# Side-chain replacements in an antibody against FliW

The target is FliW, a flagellar assembly factor from Clostridia, and the binder is an antibody Fv made of a VH and a VL chain.

Target sequence: MKIKTKFFGEIEVEEKQIINFVEGIPGFPEYERYVLINDEEVGFTFLQSIDEWSLCFITLPPATIVGDYSFDLSDEAVEKLELEKPEDAITLAILNIPEDFKKMTANLRAPIVINVKNNKGIQELLDGDNYSMKHQVFKGDV

Starting antibody: VH: EVQLVESGGGLVQPGGSLRLSCAASGFIIRMFPMNWVRQAPGKGLEWVGFIAISSSYKTTEYSTSVKGRFTISRDNSKNTLYLQMNSLRAEDTAVYYCARDGYDGYMEFWGQGTLVTVSS VL: DIQMTQSPSSLSASVGDRVTITCRASSSKTLKHWYQQKPGKAPKLLIYDASSLASGVPSRFSGSGSGTDYTLTISSLQPEDFATYYCQQRYSSIWTFGQGTKLEIK

This is the structural model for those sequences.
């Protein structure tokens, strides 16, 4: 099927690539269907809505930002994802990319979690104060 | 700091060709969508075309006024965007700007432009 | 075809006046942006997504609108606001500018 995107123009995607967020992503509950698009150079993953071209989240794997990123999924999240094994999940941190690229931040406290076996996704808000919603990706810049 | 510098403008006869360059500094050009926009003397802004973020998708788009005659490309090793203009017409006379889209989806950074004059 | 109709094409006003420029977009499914261009300079982004103020833009500038009708307002005109103003719509990889509004300060 052909979809319009925010950064890649019109592209062809296959139904098997579609990731379903049954409750959407917080702030965007009406948009449940997304695809992942990778850039070739920096390793960004673009979580692009198939239904709204202007809705696109830019992400990185949290482990590329902090080396020991770990958390326990809530029982509710495990149930919604139908997650059988922890290794079936991938995790993406949504980025905020301002005009000064070096001031990029990542939301490490509310990761995107996707079950790769069934392509179900959620955004999970982590308990506690272990991770920031605005973690600075590049050290040394304030 | 982000900078865009256009070059390659000049006088060319109708039916001729010209290649414009847009040298980028302060960012990696293939990581951003890029646009060409032109402005005829005393006239408004006109979008010319778009090249997507570098990926397995090689998407370019063009306004109907230039489609089939103009081609956008980039050279990642030189951090440079190009506009190849063929079969030039008098109505292509304009200042040509390159512009970088922000990740918020608008033309945030512009060059200062290069003048193309198509005249006999 | 995606089109924008911008009005007025020119406008003369005094320092301190409230000025409104309007655009009609051909579709409500597009993002709407506003640019300022001073003579001999490249355009500068003022407003994105109809109402969000770009970095470094004075708060006297504001954008509003719904559906296909959008406005740029300057609440108290300053001498440095002499410029041409363009509305723009974006639909994925397709961009369209309005014809521009030349604002002259008396």
């Amino acid at each position: 099927m052909k979809i319009k995107t925010k950064f890649f123009g019109e592209i062809e995607v296959e139904e098997k690539q579609i990731i379903n967020f049954v409750e959407g992503i917080p702030g965007f509950p009406e948009y449940e269907r997304y695809v992942l698009i990778n850039d070739e150079e920096v390793g960004f993953t673009f979580l692009q809505s198939i239904d709204e071209w202007s809705l696109c989240f830019i992400t990185l794997p949290p482990a590329t930002i902090v080396g020991d990123y770990s958390f326990d999924l809530s029982d509710e999240a495990v149930e919604k994802l139908e997650l059988e094994k922890p290794e079936d999940a991938i995790t993406l941190a949504i980025l905020n990319i301002p005009e000064d690229f070096k001031k990029m931040t990542a939301n490490l406290r509310a990761p995107i979690v996707i079950n790769v076996k069934n392509n179900k996704g959620i955004q999970e808000l982590l308990d506690g104060d272990n991770y920031s919603m605005k973690h600075q990706v590049f050290k040394g810049d304030v | 700091e982000v900078q865009l510098v256009e070059s390659g403008g000049g006088l060319v006869q109708p039916g001729g060709s010209l290649r414009l360059s847009c040298a980028a500094s302060g960012f990696i050009i293939r990581m951003f969508p890029m646009n060409w926009v032109r402005q005829a003397p005393g006239k408004g802004l006109e979008w010319v075309g778009f090249i997507a973020i570098s990926s397995s998708y090689k998407t370019t788009e063009y306004s109907t006024s230039v489609k089939g005659r103009f081609t956008i490309s980039r050279d990642n090793s030189k951090n440079t965007l190009y506009l190849q203009m063929n079969s030039l017409r008098a109505e292509d006379t304009a200042v040509y700007y390159c512009a970088r889209d922000g990740y918020d989806g608008y033309m945030e950074f512009w060059g200062q432009g290069t003048l193309v004059t198509v005249s006999s | 075809d995606i089109q924008m109709t911008q009005s007025p094409s020119s406008l003369s006003a005094s320092v301190g006046d409230r000025v409104t420029i309007t655009c009609r977009a051909s579709s409500s499914k597009t993002l709407k942006h506003w640019y300022q261009q001073k003579p001999g300079k490249a355009p500068k982004l003022l407003i994105y997504d109809a109402s969000s103020l770009a970095s470094g833009v004075p708060s006297r500038f504001s954008g509003s609108g719904s559906g296909t009708d959008y406005t740029l307002t300057i609440s108290s005109l300053q001498p440095e606001d002499f410029a041409t103003y363009y509305c723009q719509q974006r639909y994925s990889s397709i961009w369209t500018f309005g014809q521009g509004t030349k604002l002259e300060i008396k």

The site spans strands and loops of FliW. A loop carrying Lys6, Phe7 and Phe8 is joined by hydrophobic strand residues such as Ile37, Phe44, Phe46 and Ile58, and by the acidic Asp39, Glu41 and Glu99. VH covers most of this surface, while VL meets Lys4 and Trp53.

Every structure and binding outcome here is a computed prediction, with no affinity measurement behind it. Each mutant is built from, and compared with, the current lead, which at first is the starting antibody. Residues are numbered sequentially along each chain; antibody residues are marked VH or VL.

## VH Y57N and VH D104R

This mutant is predicted to bind far more weakly, and both replacements are dropped. VH Tyr57, in CDR-H2, lies against FliW Ile11 and Ile37, while VH Asp104, in CDR-H3, grazes FliW Lys6. The mutant cannot be placed reliably on the target, so its contacts are unknown. Asparagine offers little to a pair of isoleucines, and arginine could repel the lysine, but either explanation is conjecture.

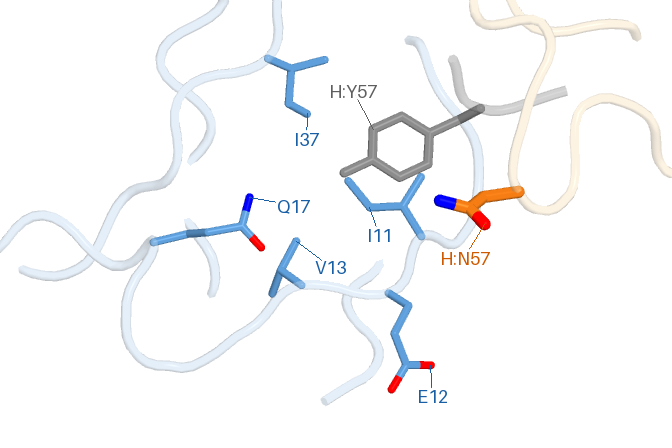
VH Y57N, overlaid on the earlier design's pose near FliW Ile11 and Ile37, with the old side chain gray, the new one orange and target residues blue. Dashes in these pictures mark polar contacts in a single prediction; only those that persist from model to model count as bonds in the text.

## VH R30K

Computed binding goes up with VH R30K, making this mutant the current lead. In CDR-H1, the arginine rests against FliW Glu41, whereas the lysine hydrogen-bonds to that residue's backbone. The positive charge is kept, and the smaller tip may reach the backbone more easily. The gain comes despite the loss of a backbone hydrogen bond between VH Ile53 and FliW Phe7, and of contact between VH Tyr103 and FliW Phe46.

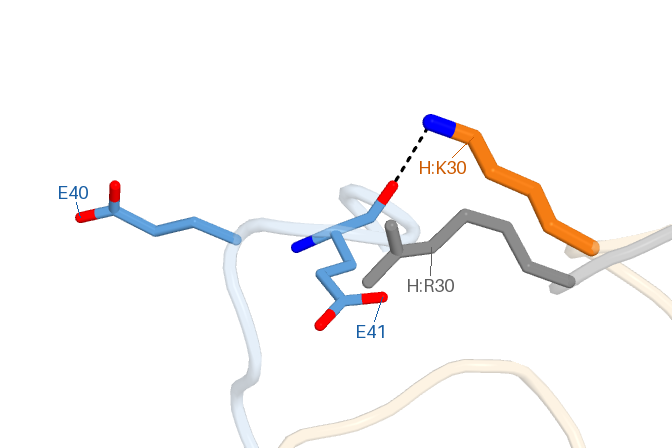
VH R30K beside FliW Glu40 and Glu41.

## VL S55E and VL S93F

Together these replacements are predicted to be strongly deleterious, and neither is kept. VL position 55, in CDR-L2, only brushes FliW Glu99 before and after, though glutamate brings a like charge close. In CDR-L3, VL Phe93 presses against FliW Gly9, which the serine hardly reached, and neighboring VL Ser92 loses its hydrogen bond to the FliW Thr5 backbone. Repulsion or crowding could be responsible.

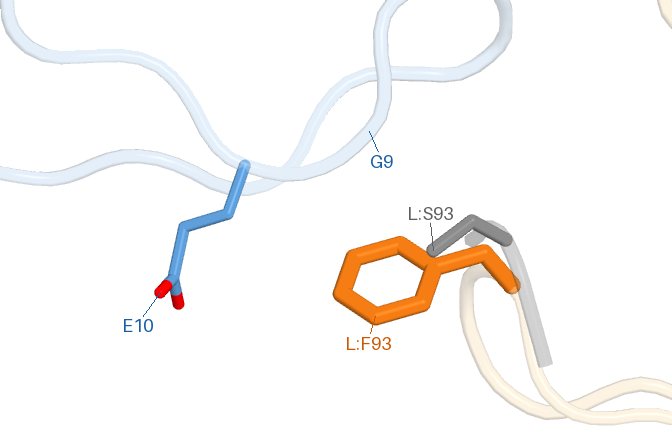
VL S93F next to FliW Gly9 and Glu10.

## VH Y103N and VL S92A

Computed binding falls sharply for this pair, so the current lead stands. VH Tyr103, in CDR-H3, nestles among FliW Phe7, Phe44, Ile58 and Ile97. Asparagine keeps the backbone hydrogen bond to FliW Lys6 but gives up that hydrophobic contact, a plausible source of the drop.

VL Ala92 still meets FliW Lys4 and Trp53 but cannot bond to Thr5. VH Phe32 also loses FliW Phe101, and VL Lys29 its hydrogen bond to FliW Trp53. A new salt bridge from VH Asp104 to FliW Lys6 does not make up the difference.

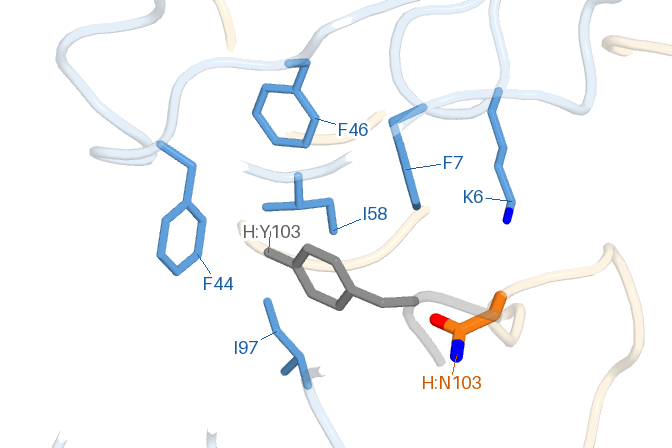
VH Y103N among FliW Lys6, Phe7, Phe44, Ile58 and Ile97.

## VH Y103R and VH F109A

This combination is predicted to be neutral and is not carried forward. VH Arg103 retains only the contact with FliW Phe7, and VH Ala109 no longer reaches FliW Glu99 as the phenylalanine did.

Elsewhere, salt bridges form from VH Arg100 to FliW Glu99 and from VH Asp104 to FliW Lys6, and VH Ile53 regains its backbone bond to FliW Phe7. These may offset the losses, so the ring at VH position 103 is not indispensable in every setting.

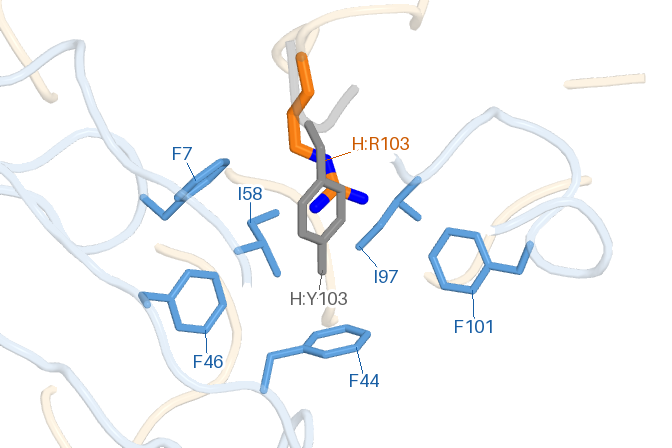
VH Y103R with FliW Phe7, Phe44, Ile58 and Ile97.

## VH I53M and VL S92V

The mutant with VH I53M and VL S92V is predicted to bind more tightly and becomes the current lead. In CDR-H2, VH Met53 touches the same FliW residues as the isoleucine: Phe7, Phe8, Val42 and Phe46. Its flexible chain may fit these rings better.

VL Val92 trades the hydrogen bond to FliW Thr5 for contact with Gly9, while keeping Lys4 and Trp53, so that bond appears dispensable. VH Ser54 gains contact with FliW Glu41, and VH Met31 loses FliW Val42. Neither replacement can be credited alone.

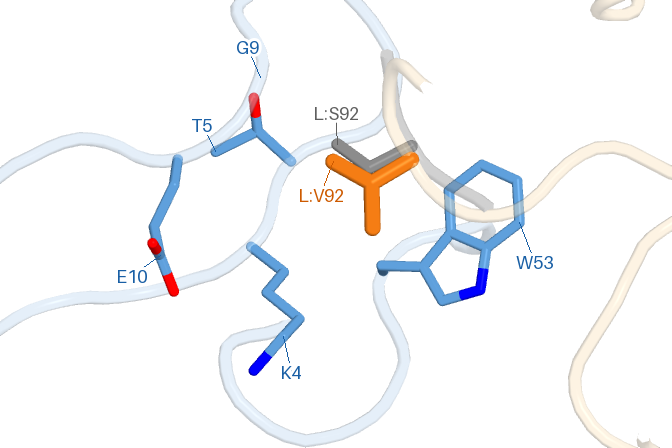
VL S92V near FliW Lys4, Thr5, Gly9 and Trp53.

## VL S55T

Computed binding is essentially unchanged by VL S55T, and the serine stays. Both side chains are small and polar, and both merely skim FliW Glu99. At the rim of the interface, an extra methyl group seems to have little to act on.

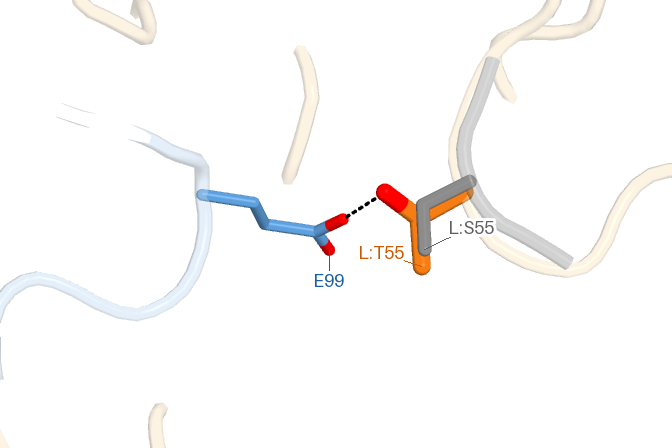
VL S55T near FliW Glu99.

## VH T59I and VH G102L

Predicted binding is much weaker with these two replacements, which are discarded. VH Thr59, in CDR-H2, both touches FliW Phe8 and hydrogen-bonds to its backbone. Isoleucine preserves the touch but has no hydroxyl for the bond. VH Leu102 gains only a glancing contact with FliW Glu99, and may restrict CDR-H3 shapes that glycine allows.

Hydrogen bonds appear from VH Ser54 to FliW Glu41 and from VL Tyr91 to FliW Lys4. Those from VH Lys30 to FliW Glu41 and VH Ser56 to FliW Asp39 vanish, suggesting a wider disturbance.

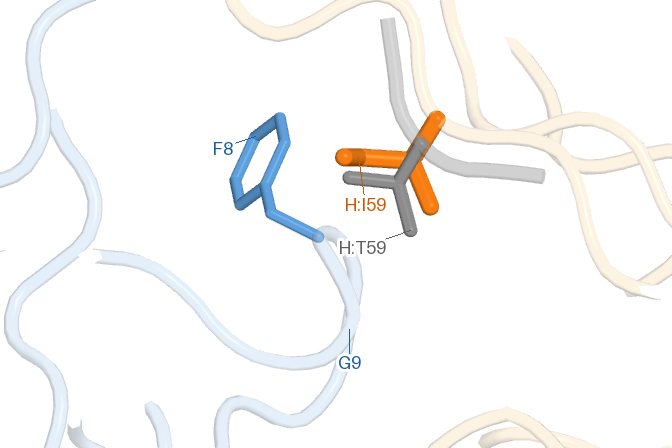
VH T59I beside FliW Phe8 and Gly9.

## VH S55Y and VL K29N

Here computed binding goes down, and the current lead is retained. VH Ser55 sits against FliW Phe8 and Asp39. The tyrosine leaves Phe8, lying against Glu41 and bonding to Asp39 through its own backbone. In CDR-L1, VL Asn29 loses the backbone hydrogen bond that the lysine made to FliW Trp53, and is only loosely near Glu52 and Trp53. A looser hold on either aromatic residue could explain the decline.

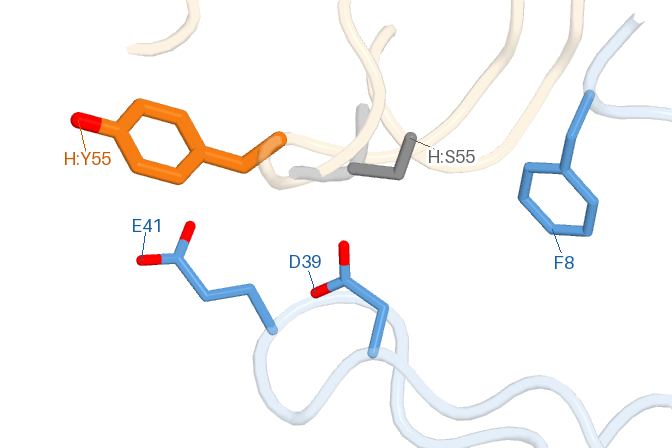
VH S55Y with FliW Phe8, Asp39 and Glu41.

## VH S54K

On its own, VH S54K is predicted to be deleterious, so it is set aside. The lysine keeps the serine's contact with FliW Glu41 and adds a salt bridge. However, VH Lys30 loses its bond to the backbone of that same glutamate, and VH Tyr57 slips off FliW Ile37. The two lysines may be competing for one partner: a new charge pair has to be weighed against what it displaces.

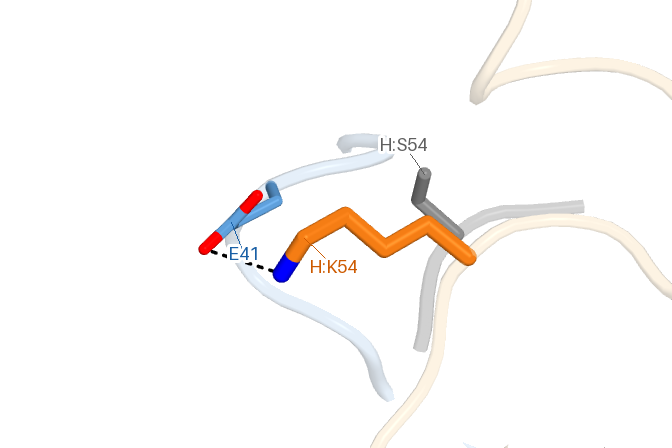
VH S54K next to FliW Glu41.

## VH D104S and VL Y91F

Predicted binding holds about level, and the pair is not adopted. VH Ser104 is as marginal to FliW Lys6 as the aspartate was. VL Phe91 meets FliW Lys4 and Trp53 just as the tyrosine did, suggesting that the ring matters more than its hydroxyl. VH Tyr57 loses contact with FliW Ile37 here too, without evident cost.

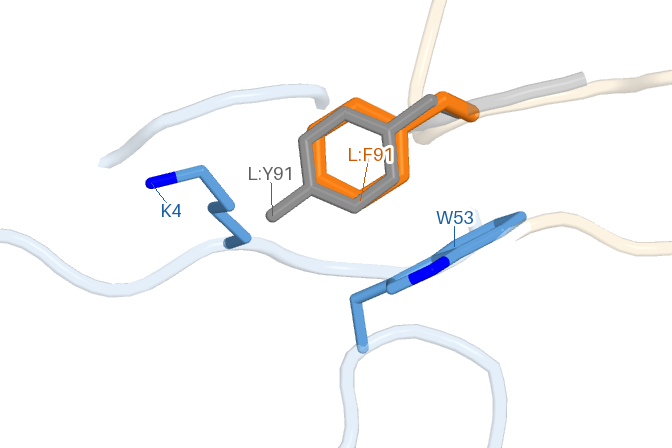
VL Y91F beside FliW Lys4 and Trp53.

## VH Y103F and VH D104P

These adjacent replacements are predicted to weaken binding and are left behind. VH Phe103 keeps FliW Phe7, Ile58 and Ile97 and the backbone bond to Lys6, but exchanges Phe44 for Phe101. VH Pro104 adds its own backbone bond to FliW Lys6, while VH Ser56 loses its bond to FliW Asp39. The ring's altered seating or proline's rigidity may be the cause.

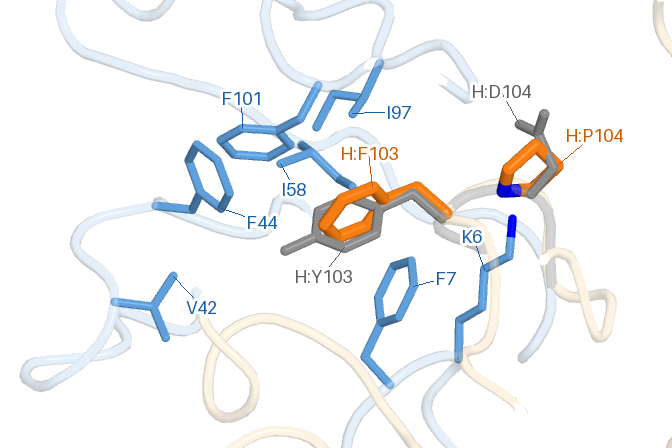
VH Y103F and VH D104P near FliW Lys6, Phe7, Phe44 and Phe101.

## VH S56R and VL A50I

Computed binding rises with this pair, giving a new current lead. VH Ser56 bonded to FliW Asp39 through its own backbone; the arginine reaches out to hydrogen-bond with the backbone of FliW Asn38. A long, positive side chain suits this acidic stretch. VH Met31 also recovers contact with FliW Val42. VL position 50 has no lasting target contact as alanine or isoleucine, so the arginine is the likelier contributor, though it is not tested alone.

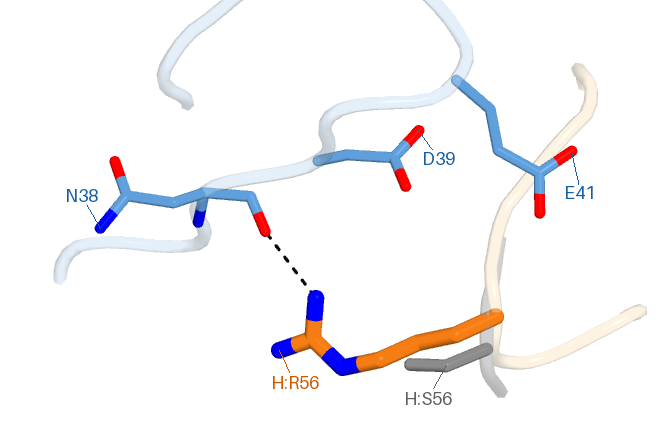
VH S56R beside FliW Asn38, Asp39 and Glu41.

## VH S55N and VH Y103W

The mutant carrying these replacements is predicted to bind more weakly and does not displace the current lead. VH Asn55 touches FliW Phe8 as the serine did. VH Trp103 keeps most of the tyrosine's partners, gaining FliW Phe46 and losing Phe101, while VH Met53 loses Phe46. The larger ring may simply take over a neighbor's contact.

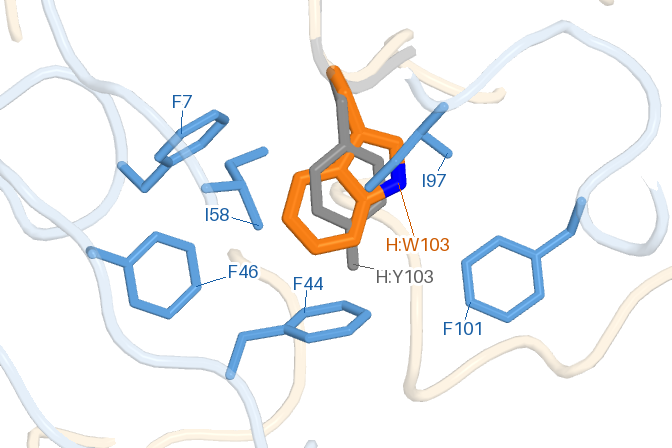
VH Y103W among FliW Phe7, Phe44, Phe46, Ile58, Ile97 and Phe101.

## VH A52M and VH S54A

Computed binding declines, and both replacements are rejected. VH Met52 makes fuller contact with FliW Phe7 than the alanine did, and VH Ala54 stays against FliW Glu41. The contacts do not explain the result, although a lost hydroxyl or crowding in CDR-H2 could play a part.

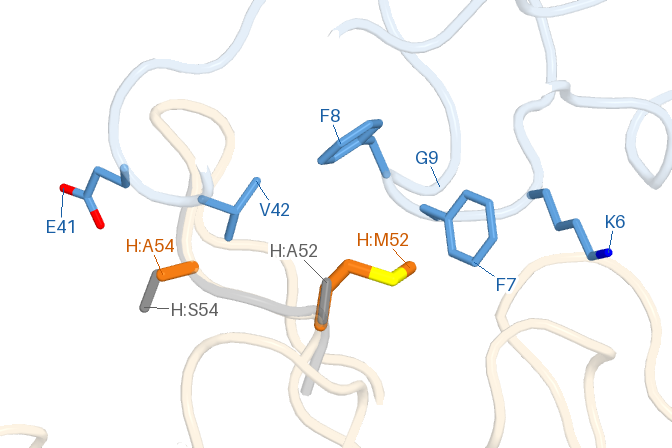
VH A52M and VH S54A near FliW Phe7, Phe8 and Glu41.

## VH F32K and VH Y57F

A large drop in binding is predicted for this mutant, so the current lead remains. VH Phe32, in CDR-H1, lies against FliW Phe101, and the lysine abandons that contact. VH Phe57 keeps the tyrosine's partners, FliW Phe8, Ile11 and Ile37, which makes the lysine the more likely cause. CDR-H2 also rearranges, with VH Ser54 and VH Ser55 exchanging close packing for hydrogen bonds to FliW Asp39 and Glu41, respectively.

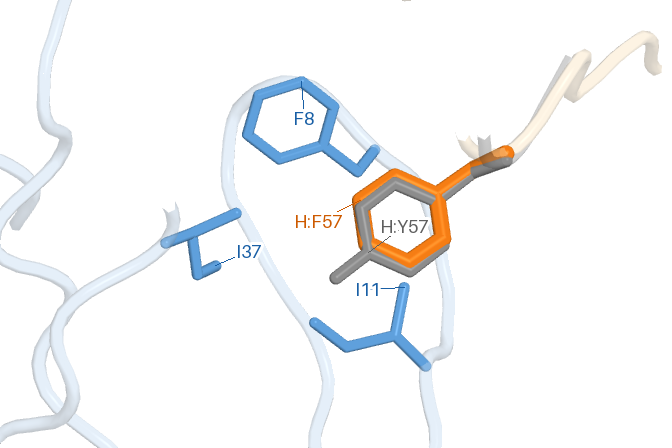
VH Y57F with FliW Phe8, Ile11 and Ile37.

## VH F32Y and VH P33S

This pair is predicted to be beneficial, and the mutant takes over as the current lead. VH Tyr32 remains aromatic but touches FliW Phe101 more lightly than the phenylalanine did. VH Ser33, like the proline, scarcely reaches FliW Phe7. Contacts offer no explanation for the gain; removing proline may let CDR-H1 settle differently.

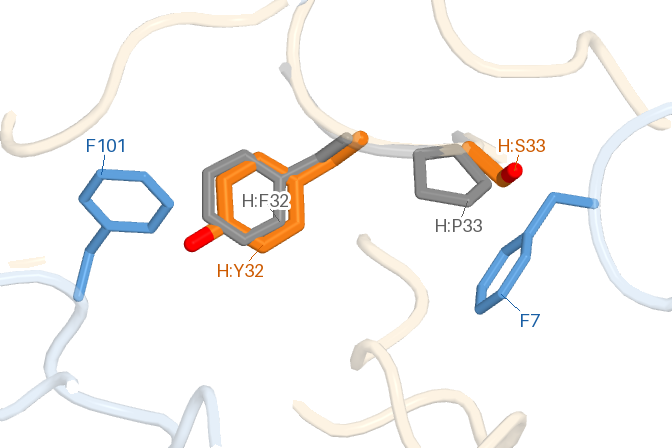
VH F32Y and VH P33S near FliW Phe7 and Phe101.

## The resulting antibody

The best design overall carries VH R30K, F32Y, P33S, I53M and S56R, together with VL A50I and S92V. It is predicted to bind far more tightly than the starting antibody, and its interface is modelled with confidence.

Final sequence: VH: EVQLVESGGGLVQPGGSLRLSCAASGFIIKMYSMNWVRQAPGKGLEWVGFIAMSSRYKTTEYSTSVKGRFTISRDNSKNTLYLQMNSLRAEDTAVYYCARDGYDGYMEFWGQGTLVTVSS VL: DIQMTQSPSSLSASVGDRVTITCRASSSKTLKHWYQQKPGKAPKLLIYDISSLASGVPSRFSGSGSGTDYTLTISSLQPEDFATYYCQQRYVSIWTFGQGTKLEIK

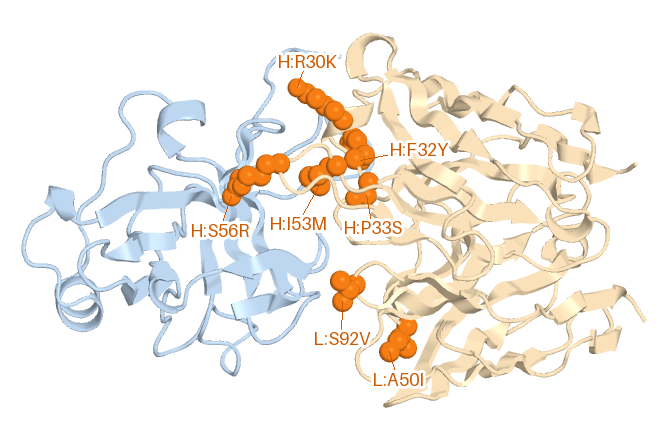
The final complex, with FliW pale blue, the antibody pale orange and the side chains that differ from the start as orange spheres.

## What FliW wants from a binder

The predictions favor hydrophobic cover around FliW Phe7 and Phe8. VH Met53 meets both rings, VH Tyr57 spans Phe8, Ile11 and Ile37, and VH Met31 covers Val42, Phe44 and Phe101. VH Tyr103 sits among Phe7, Phe44, Ile58 and Ile97; no mutant replacing it improves computed binding, although one with arginine holds level. On the other chain, VL Leu31, Tyr91 and Val92 supply nonpolar surface against FliW Trp53.

They also favor polar groups that reach the target's backbone: VH Thr59 at Phe8, VL Arg90 at Lys6, VH Lys30 at Glu41 and VH Arg56 at Asn38. In the final model, that last arginine also forms a salt bridge with FliW Asp39.

The clearest thing to avoid is a second lysine aimed at FliW Glu41 from VH position 54. With less certainty, since the changes come in pairs, the predictions favor keeping rings at VH positions 32 and 57, a hydroxyl at VH 59, small side chains at VH 52, 55 and 102 and VL 93, and no added negative charge near FliW Glu99.